Designing a small binder for a Death-on-curing family protein

The target, a Death-on-curing family protein from Hyphomicrobiales: MRYVTLQEALHIHAVLFKVYGGAAGIHDRGLIAAALLRPQTGYYTDLMEEASALWESLAMNQGFVDGNKRVAFACIFLDLNGFELTAGEEETIKFICGRLESGSFTKDTLDAWLRANTAPS

The starting binder, 66 residues long: MEEARKKFREILREAFPEFADDPEFVELLNRGAEAFEKKFGSLDKVTLSDLANFVASFLIREYRRQ

Structure prediction before any mutation:
């Protein structure tokens, strides 16, 4: 299946919590569910645009407690669909912080960045 | 015992302690630990993101095997 279900997302979160630590739990399961449905609307043209929409929604609706889990989710979505992120953690953090500071953390800027920073796995 | 295999099992056991004695879960742990070791060899160069991505993706792929 191309998309991640809520049940799968909860399992992924349990793994991410164990790997990264940080704050326990999920702020709002409804917000996570809404973010997971966004890629499935038929509005987006390809996998990278879908991943960007997922990432933007998870980052902006704050269903998860910390930012490491939000980007990790986008990476896992891509991995399940045969792509992996090629940028290092330092480059990724710099991109995220820059887009947030400039007010341009949007699906379109995420899409451009993911296309430049992913490869088939 | 290989450190990479132990790390893979540790993460999933600690994330899902309620399944510790489930035979299907134990078998998933063993298959995943082997695959993780084959891909990365040792923990020396494995980043947290490599670890998180591999473990989570493996779990979901196994869940979807139907």
């Amino acid at each position: 299946m191309r998309y991640v279900t809520l049940q799968e997302a909860l399992h992924i979160h349990a793994v991410l919590f164990k790997v990264y630590g940080g704050a326990a739990g999920i702020h709002d399961r409804g917000l996570i569910a809404a973010a997971l449905l966004r890629p499935q609307t038929g509005y987006y043209t390809d996998l990278m645009e879908e991943a960007s929409a997922l990432w933007e929604s998870l980052a902006m609706n704050q269903g998860f407690v910390d930012g490491n889990k939000r980007v990790a989710f986008a990476c896992i979505f891509l991995d399940l669909n045969g792509f992996e992120l090629t940028a290092g953690e330092e480059e990724t953090i710099k991109f995220i912080c820059g887009r947030l500071e400039s007010g341009s953390f949007t699906k379109d800027t995420l899409d451009a960045w993911l296309r430049a920073n992913t490869a088939p796995s | 015992m290989e450190e990479a295999r132990k790390k893979f099992r540790e993460i999933l056991r600690e994330a899902f302690p309620e399944f510790a004695d489930d035979p299907e879960f134990v078998e998933l742990l063993n298959r995943g630990a082997e695959a993780f070791e084959k891909k990365f060899g040792s923990l020396d160069k494995v980043t947290l993101s490599d670890l998180a991505n591999f473990v989570a993706s493996f779990l979901i792929r196994e869940y979807r095997r139907q």

The site is mostly helical. It includes the target's hydrophobic I12, V15, V19, Y20, I76 and L80, along with the charged E8, K18, D79 and E89. The binder meets it with its third helix, its first helix and the loop after that one. All structures and binding effects here are computed predictions, not laboratory measurements. Each variant is built on, and compared with, the best design so far, called the baseline.

Q: Could I11L/Y63V cost the binder some of its grip?

A: Yes, the predicted grip loosens greatly. In helix 1, L11 touches target K18 and V19 just as isoleucine does. In helix 3, V63 gives up the tyrosine's hydrogen bond to target Q7, while binder S57 gains one to target D79. These small shifts do not clearly explain so large a drop.

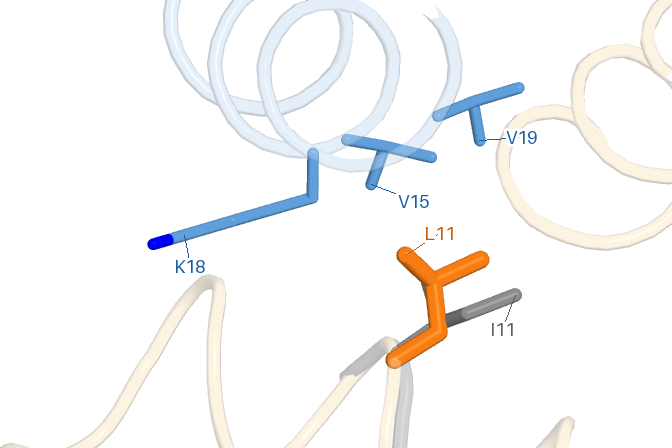
I11L beside target V15, K18 and V19, with the old side chain gray, the new one orange and target residues blue. Dashes in these pictures mark polar contacts in a single prediction; a bond that most other predictions lack is treated as absent in the text.

Q: Should L48K/A52M bind worse than the baseline?

A: Yes, it is expected to bind far worse, and no reliable pose emerges. Both original residues lie in helix 3 against target V19 and Y20. Methionine may be too large for the alanine's space, though the two changes are not separated here.

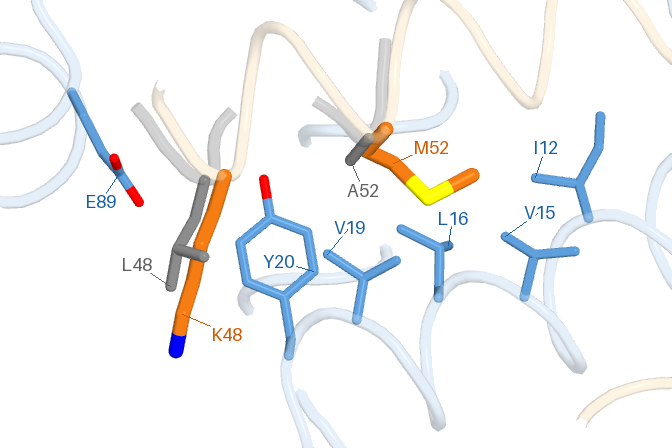
A52M and L48K with target V15, L16, V19 and Y20.

Q: Does E14W/V55W/Y63N outperform the baseline?

A: No, it underperforms badly in the prediction, and its placement is uncertain. It replaces binder E14's salt bridge partner for target K18, a glutamate, along with the valine on target V15 and the tyrosine bonded to target Q7. A tryptophan at 55 could well crowd the interface.

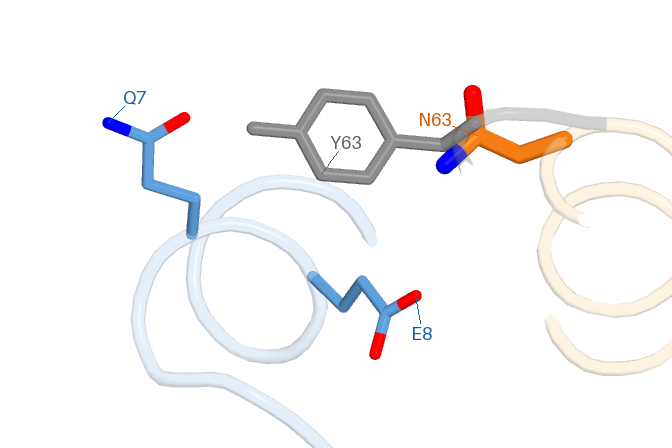
Y63N near target Q7 and E8.

Q: Does E14K/L48E/R64K disrupt association with the target?

A: Yes, modelled association is severely disrupted, leaving no trustworthy pose. K14 would face target K18 with a like charge, and E48 would bring an acid to target V19 and Y20. Lysine also has fewer hydrogen bond donors than binder R64, which engages target E8 and the backbone of M1 and Y3. Any of these may contribute.

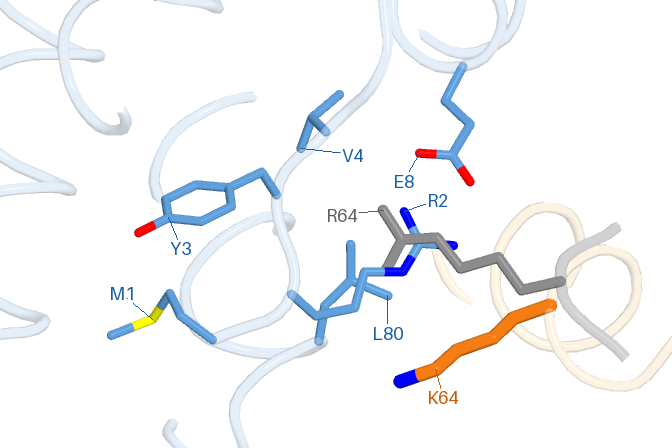
R64K with target M1, Y3 and E8.

Q: Might A15V/L48Y weaken the binder's hold?

A: Yes, the computed hold is much weaker, with no convincing arrangement. Binder A15 rests on target A14, and binder L48 on target V19 and Y20. Both replacements are larger, so crowding is plausible at either spot.

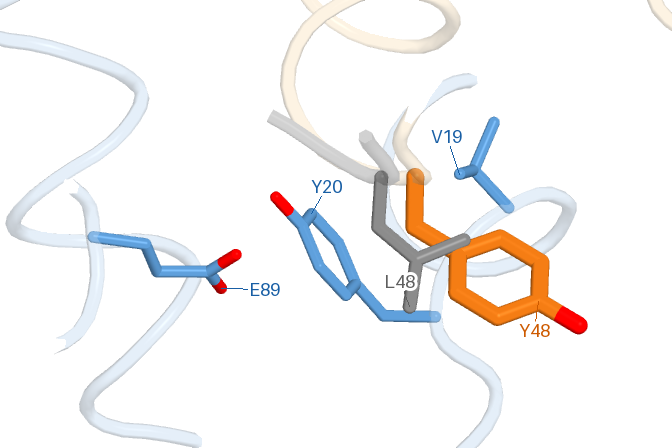
L48Y near target V19, Y20 and E89.

Q: Would T47S/A52G bind less well than the baseline?

A: No, it is predicted to bind better, and it becomes the baseline. Loop position 47 only brushes target E89, before and after. A52 presses on target V19 and Y20, whereas G52 lies lightly against V15, L16, V19 and I76. Binder N53 also loses its hydrogen bond and packing with target D79. Glycine usually destabilizes a helix, but here dropping a methyl group may let the helix settle more comfortably.

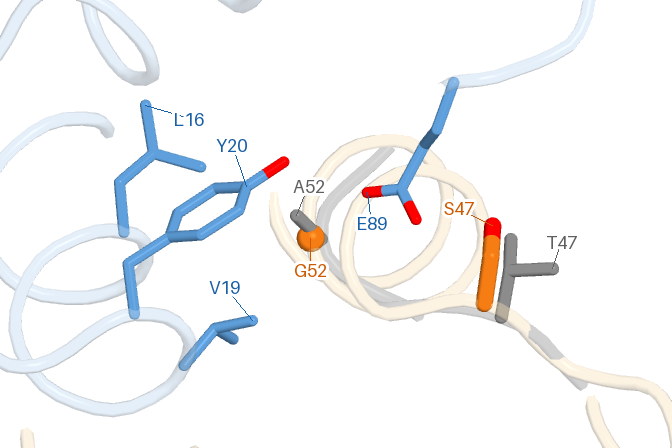
A52G and T47S with target L16, V19, Y20 and E89.

Q: Does L12T/L48M/I60L improve on the baseline?

A: No, predicted binding falls sharply, and the pose is unreliable. Binder L12 only grazes target V15, so a polar threonine might matter more to the fold. L48 covers target V19 and Y20, and I60 fits among target E8, I12 and L80. Their replacements stay hydrophobic but differ in shape, and the cause remains open.

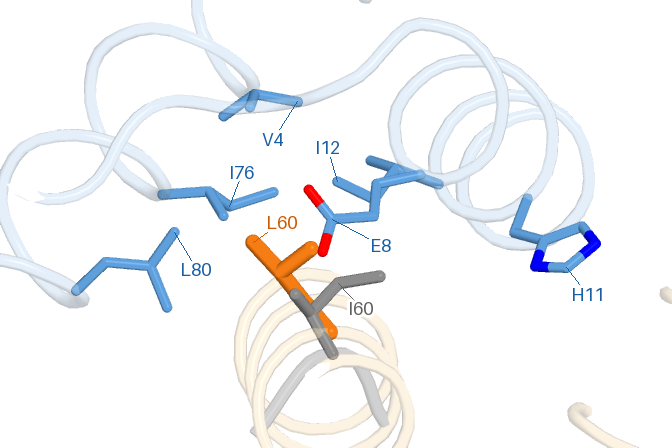
I60L among target E8, I12, I76 and L80.

Q: Does E14D/S49L interfere with association?

A: No, computed association is about the same, so neither change is kept. Binder E14 now touches target K18 without a salt bridge, and D14 does likewise. In helix 3, L49 keeps the serine's backbone hydrogen bond to target Y20, adds one to E89, and leans on A72 and E89. The extra contacts bring this pair no net gain.

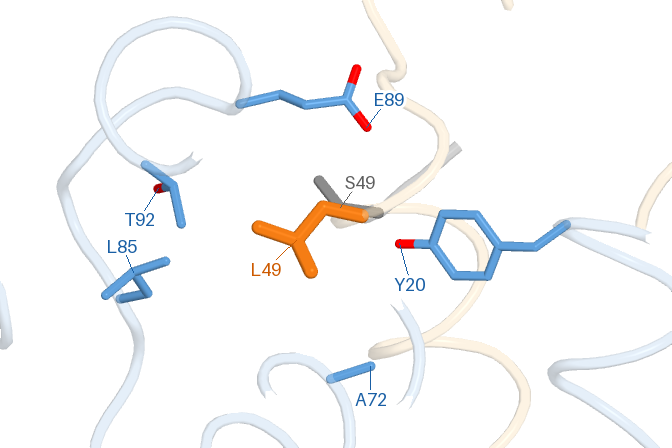
S49L with target Y20, A72 and E89.

Q: Could A20R/S49L/N53V loosen the grip?

A: No, the predicted grip tightens, and all three changes enter the baseline. Binder loop position 20 has no lasting target contact either way. L49 again adds contacts with target A72 and E89. Where N53 skims target A72, C75 and I76, V53 sits firmly on C75, I76 and D79. Valine suits that largely nonpolar patch and may drive the gain, although it is not tested alone.

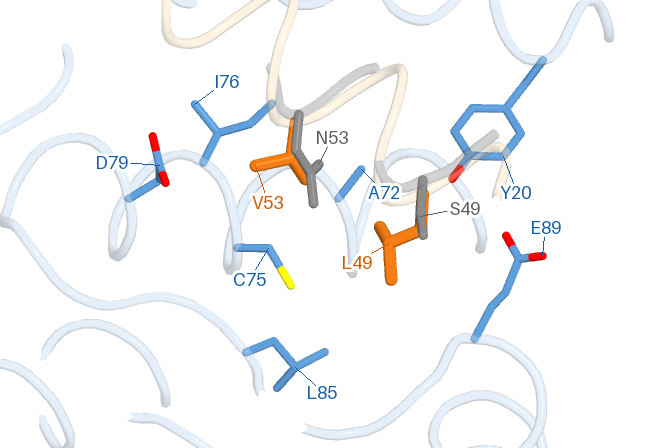
S49L and N53V with target A72, C75, I76, D79 and E89.

Q: Should L51Q/Y63R be a poorer binder than the baseline?

A: No, it is expected to bind about equally, and the baseline stays. In helix 3, Q51 keeps only a trace of the leucine's contact with target V19. Binder Y63 has no stable partner in this baseline, and R63 just reaches target H11. Neither original side chain appears essential.

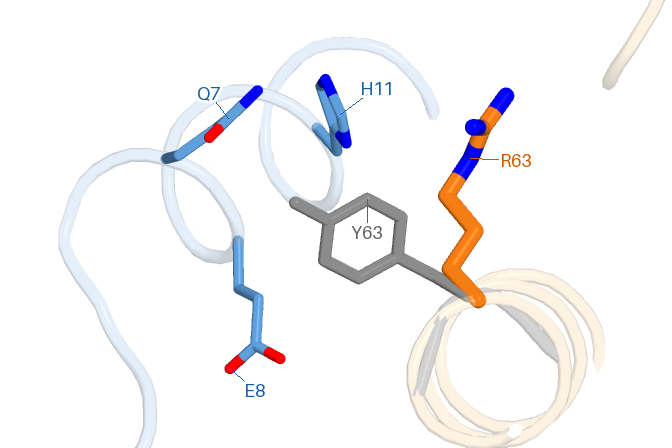
Y63R near target Q7, E8 and H11.

Q: Does A56L/I60D outperform the baseline?

A: No, its modelled binding is far poorer, with no dependable pose. Binder A56 nestles among target I12, V15 and I76, where leucine probably lacks room. D60 would put a negative charge beside target E8 and strip hydrophobic cover from I12 and L80. Either could account for the loss.

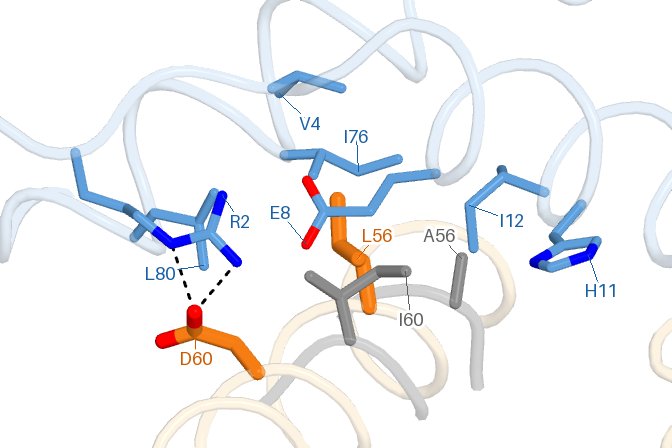
A56L and I60D with target E8, I12, I76 and L80.

Q: Does F16Y/L51F disrupt association?

A: Yes, predicted association suffers greatly. Binder F16 lies on target H11, A14 and V15, but Y16 finds no consistent contact. F51 still touches target V19, yet binder L48 loses its packing on V19, A15 leaves target A14, and V53 shifts from target D79 toward A72. Such scattered changes suggest that added bulk displaces the binder.

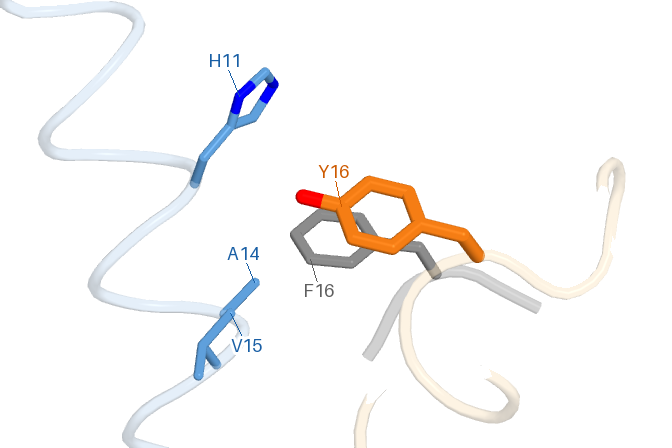
F16Y beside target H11, A14 and V15.

Q: Could S47D/L51H cost the binder some grip?

A: Yes, the computed grip loosens a great deal. Binder S47 now rests against target E89. D47 hydrogen-bonds to that residue's backbone but brings two negative charges together. H51 loses the leucine's contact with target V19, and binder L49, V53 and R64 each lose an interaction too. Repulsion, a poorly fitting ring or both may be responsible.

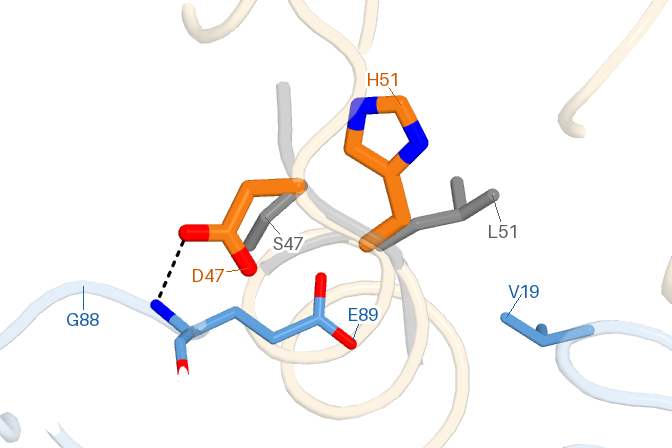
S47D and L51H with target V19 and E89.

Q: Would E2T/L48K bind worse than the baseline?

A: No, it is predicted to bind better, and both changes are carried forward. Binder position 2 stays clear of the target. K48 lies on target V19 and Y20 as leucine does, presumably through its hydrocarbon stem. The contacts do not explain the gain. The earlier loss with L48K/A52M may therefore reflect the methionine or the different baseline.

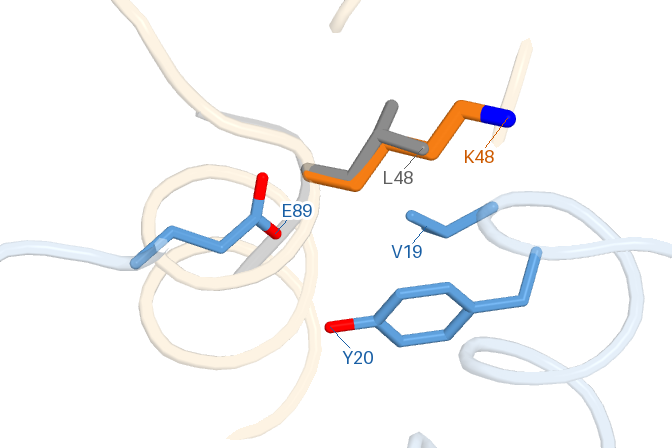
L48K with target V19, Y20 and E89.

Q: Does S47T/V53I bind better than the baseline?

A: No, they perform alike in the prediction, so the baseline stands. T47 keeps the contact with target E89, and I53 keeps those with target C75, I76 and D79. Binder L49 also reaches target L85 and T92. Both positions seem to accept an extra carbon.

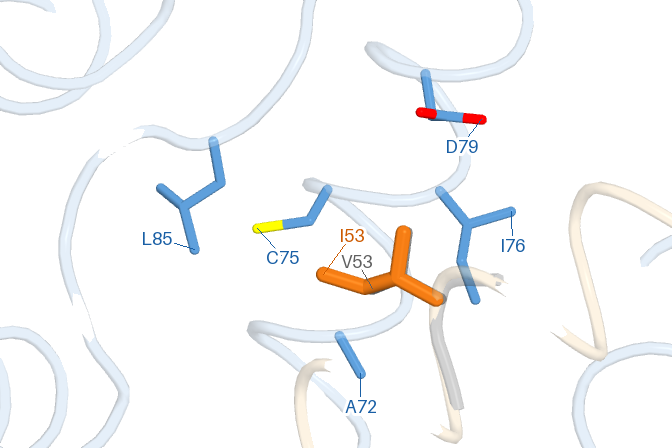
V53I among target C75, I76 and D79.

Q: Does S47H/R64I disturb association?

A: No, modelled association is essentially unaffected, and the variant is set aside. H47 adds a hydrogen bond to target E89, while binder L49 loses one. I64 touches target H11, abandoning the arginine's bonds to target M1, Y3 and E8. Binder R65 takes up contacts with Y3 and E8, which may compensate, and binder F19 also meets H11.

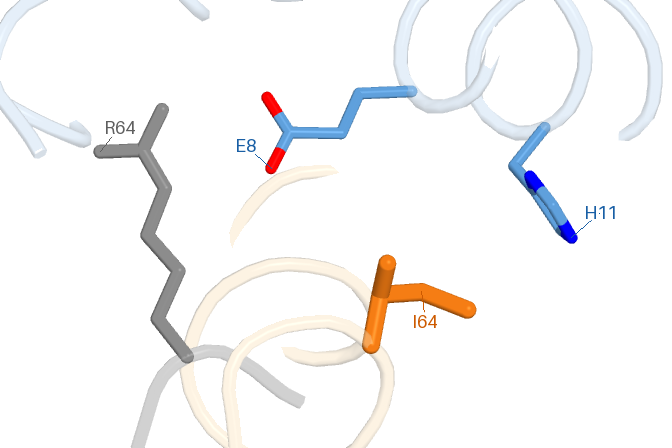
R64I near target E8 and H11, with the old binder laid onto the new pose.

Q: Might E14S/F16Y weaken the hold on the target?

A: No, the predicted hold stays about the same, and the baseline is retained. S14 still touches target K18 and adds a backbone hydrogen bond to it. Y16 hydrogen-bonds to target H11 and rests on it, but gives up A14 and V15. Tyrosine can thus be accommodated here, which casts suspicion on L51F in the earlier pairing, though the baselines differ.

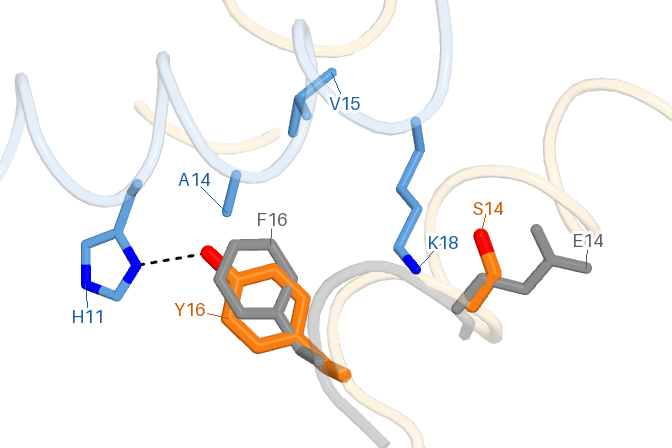
F16Y and E14S with target H11, A14, V15 and K18.

The best design carries E2T/A20R/T47S/L48K/S49L/A52G/N53V and is predicted to bind far better than the start, with a confidently modelled interface.

Its sequence: MTEARKKFREILREAFPEFRDDPEFVELLNRGAEAFEKKFGSLDKVSKLDLGVFVASFLIREYRRQ

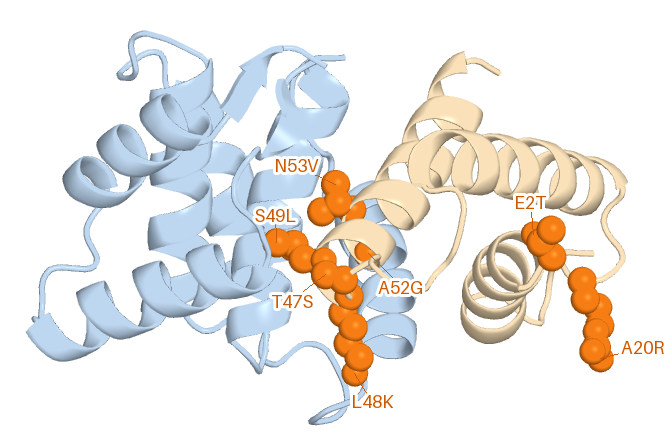
The final complex, with the target pale blue, the binder pale orange and side chains that differ from the start as orange spheres.

The predictions favor a close, mostly hydrophobic fit along the binder's third helix. That means small residues at 52 and 56, valine at 55 on target V15, valine or isoleucine at 53 on target C75 and I76, and isoleucine at 60 on target I12 and L80. Lysine at 48 covers target V19 and Y20, and leucine at 49 reaches target A72 and E89. Binder F16 supplies a ring against target H11.

Around this core, the favored design pairs binder S57 and R61 with target D79, R64 with target E8, and K39 with target E84. Positions 14, 47, 63 and 64 accept some substitutions. The predictions discourage bulk at 52, 55 and 56, rings at 48 and 51, and acids at 47, 48 and 60, although each of these is seen only alongside other changes.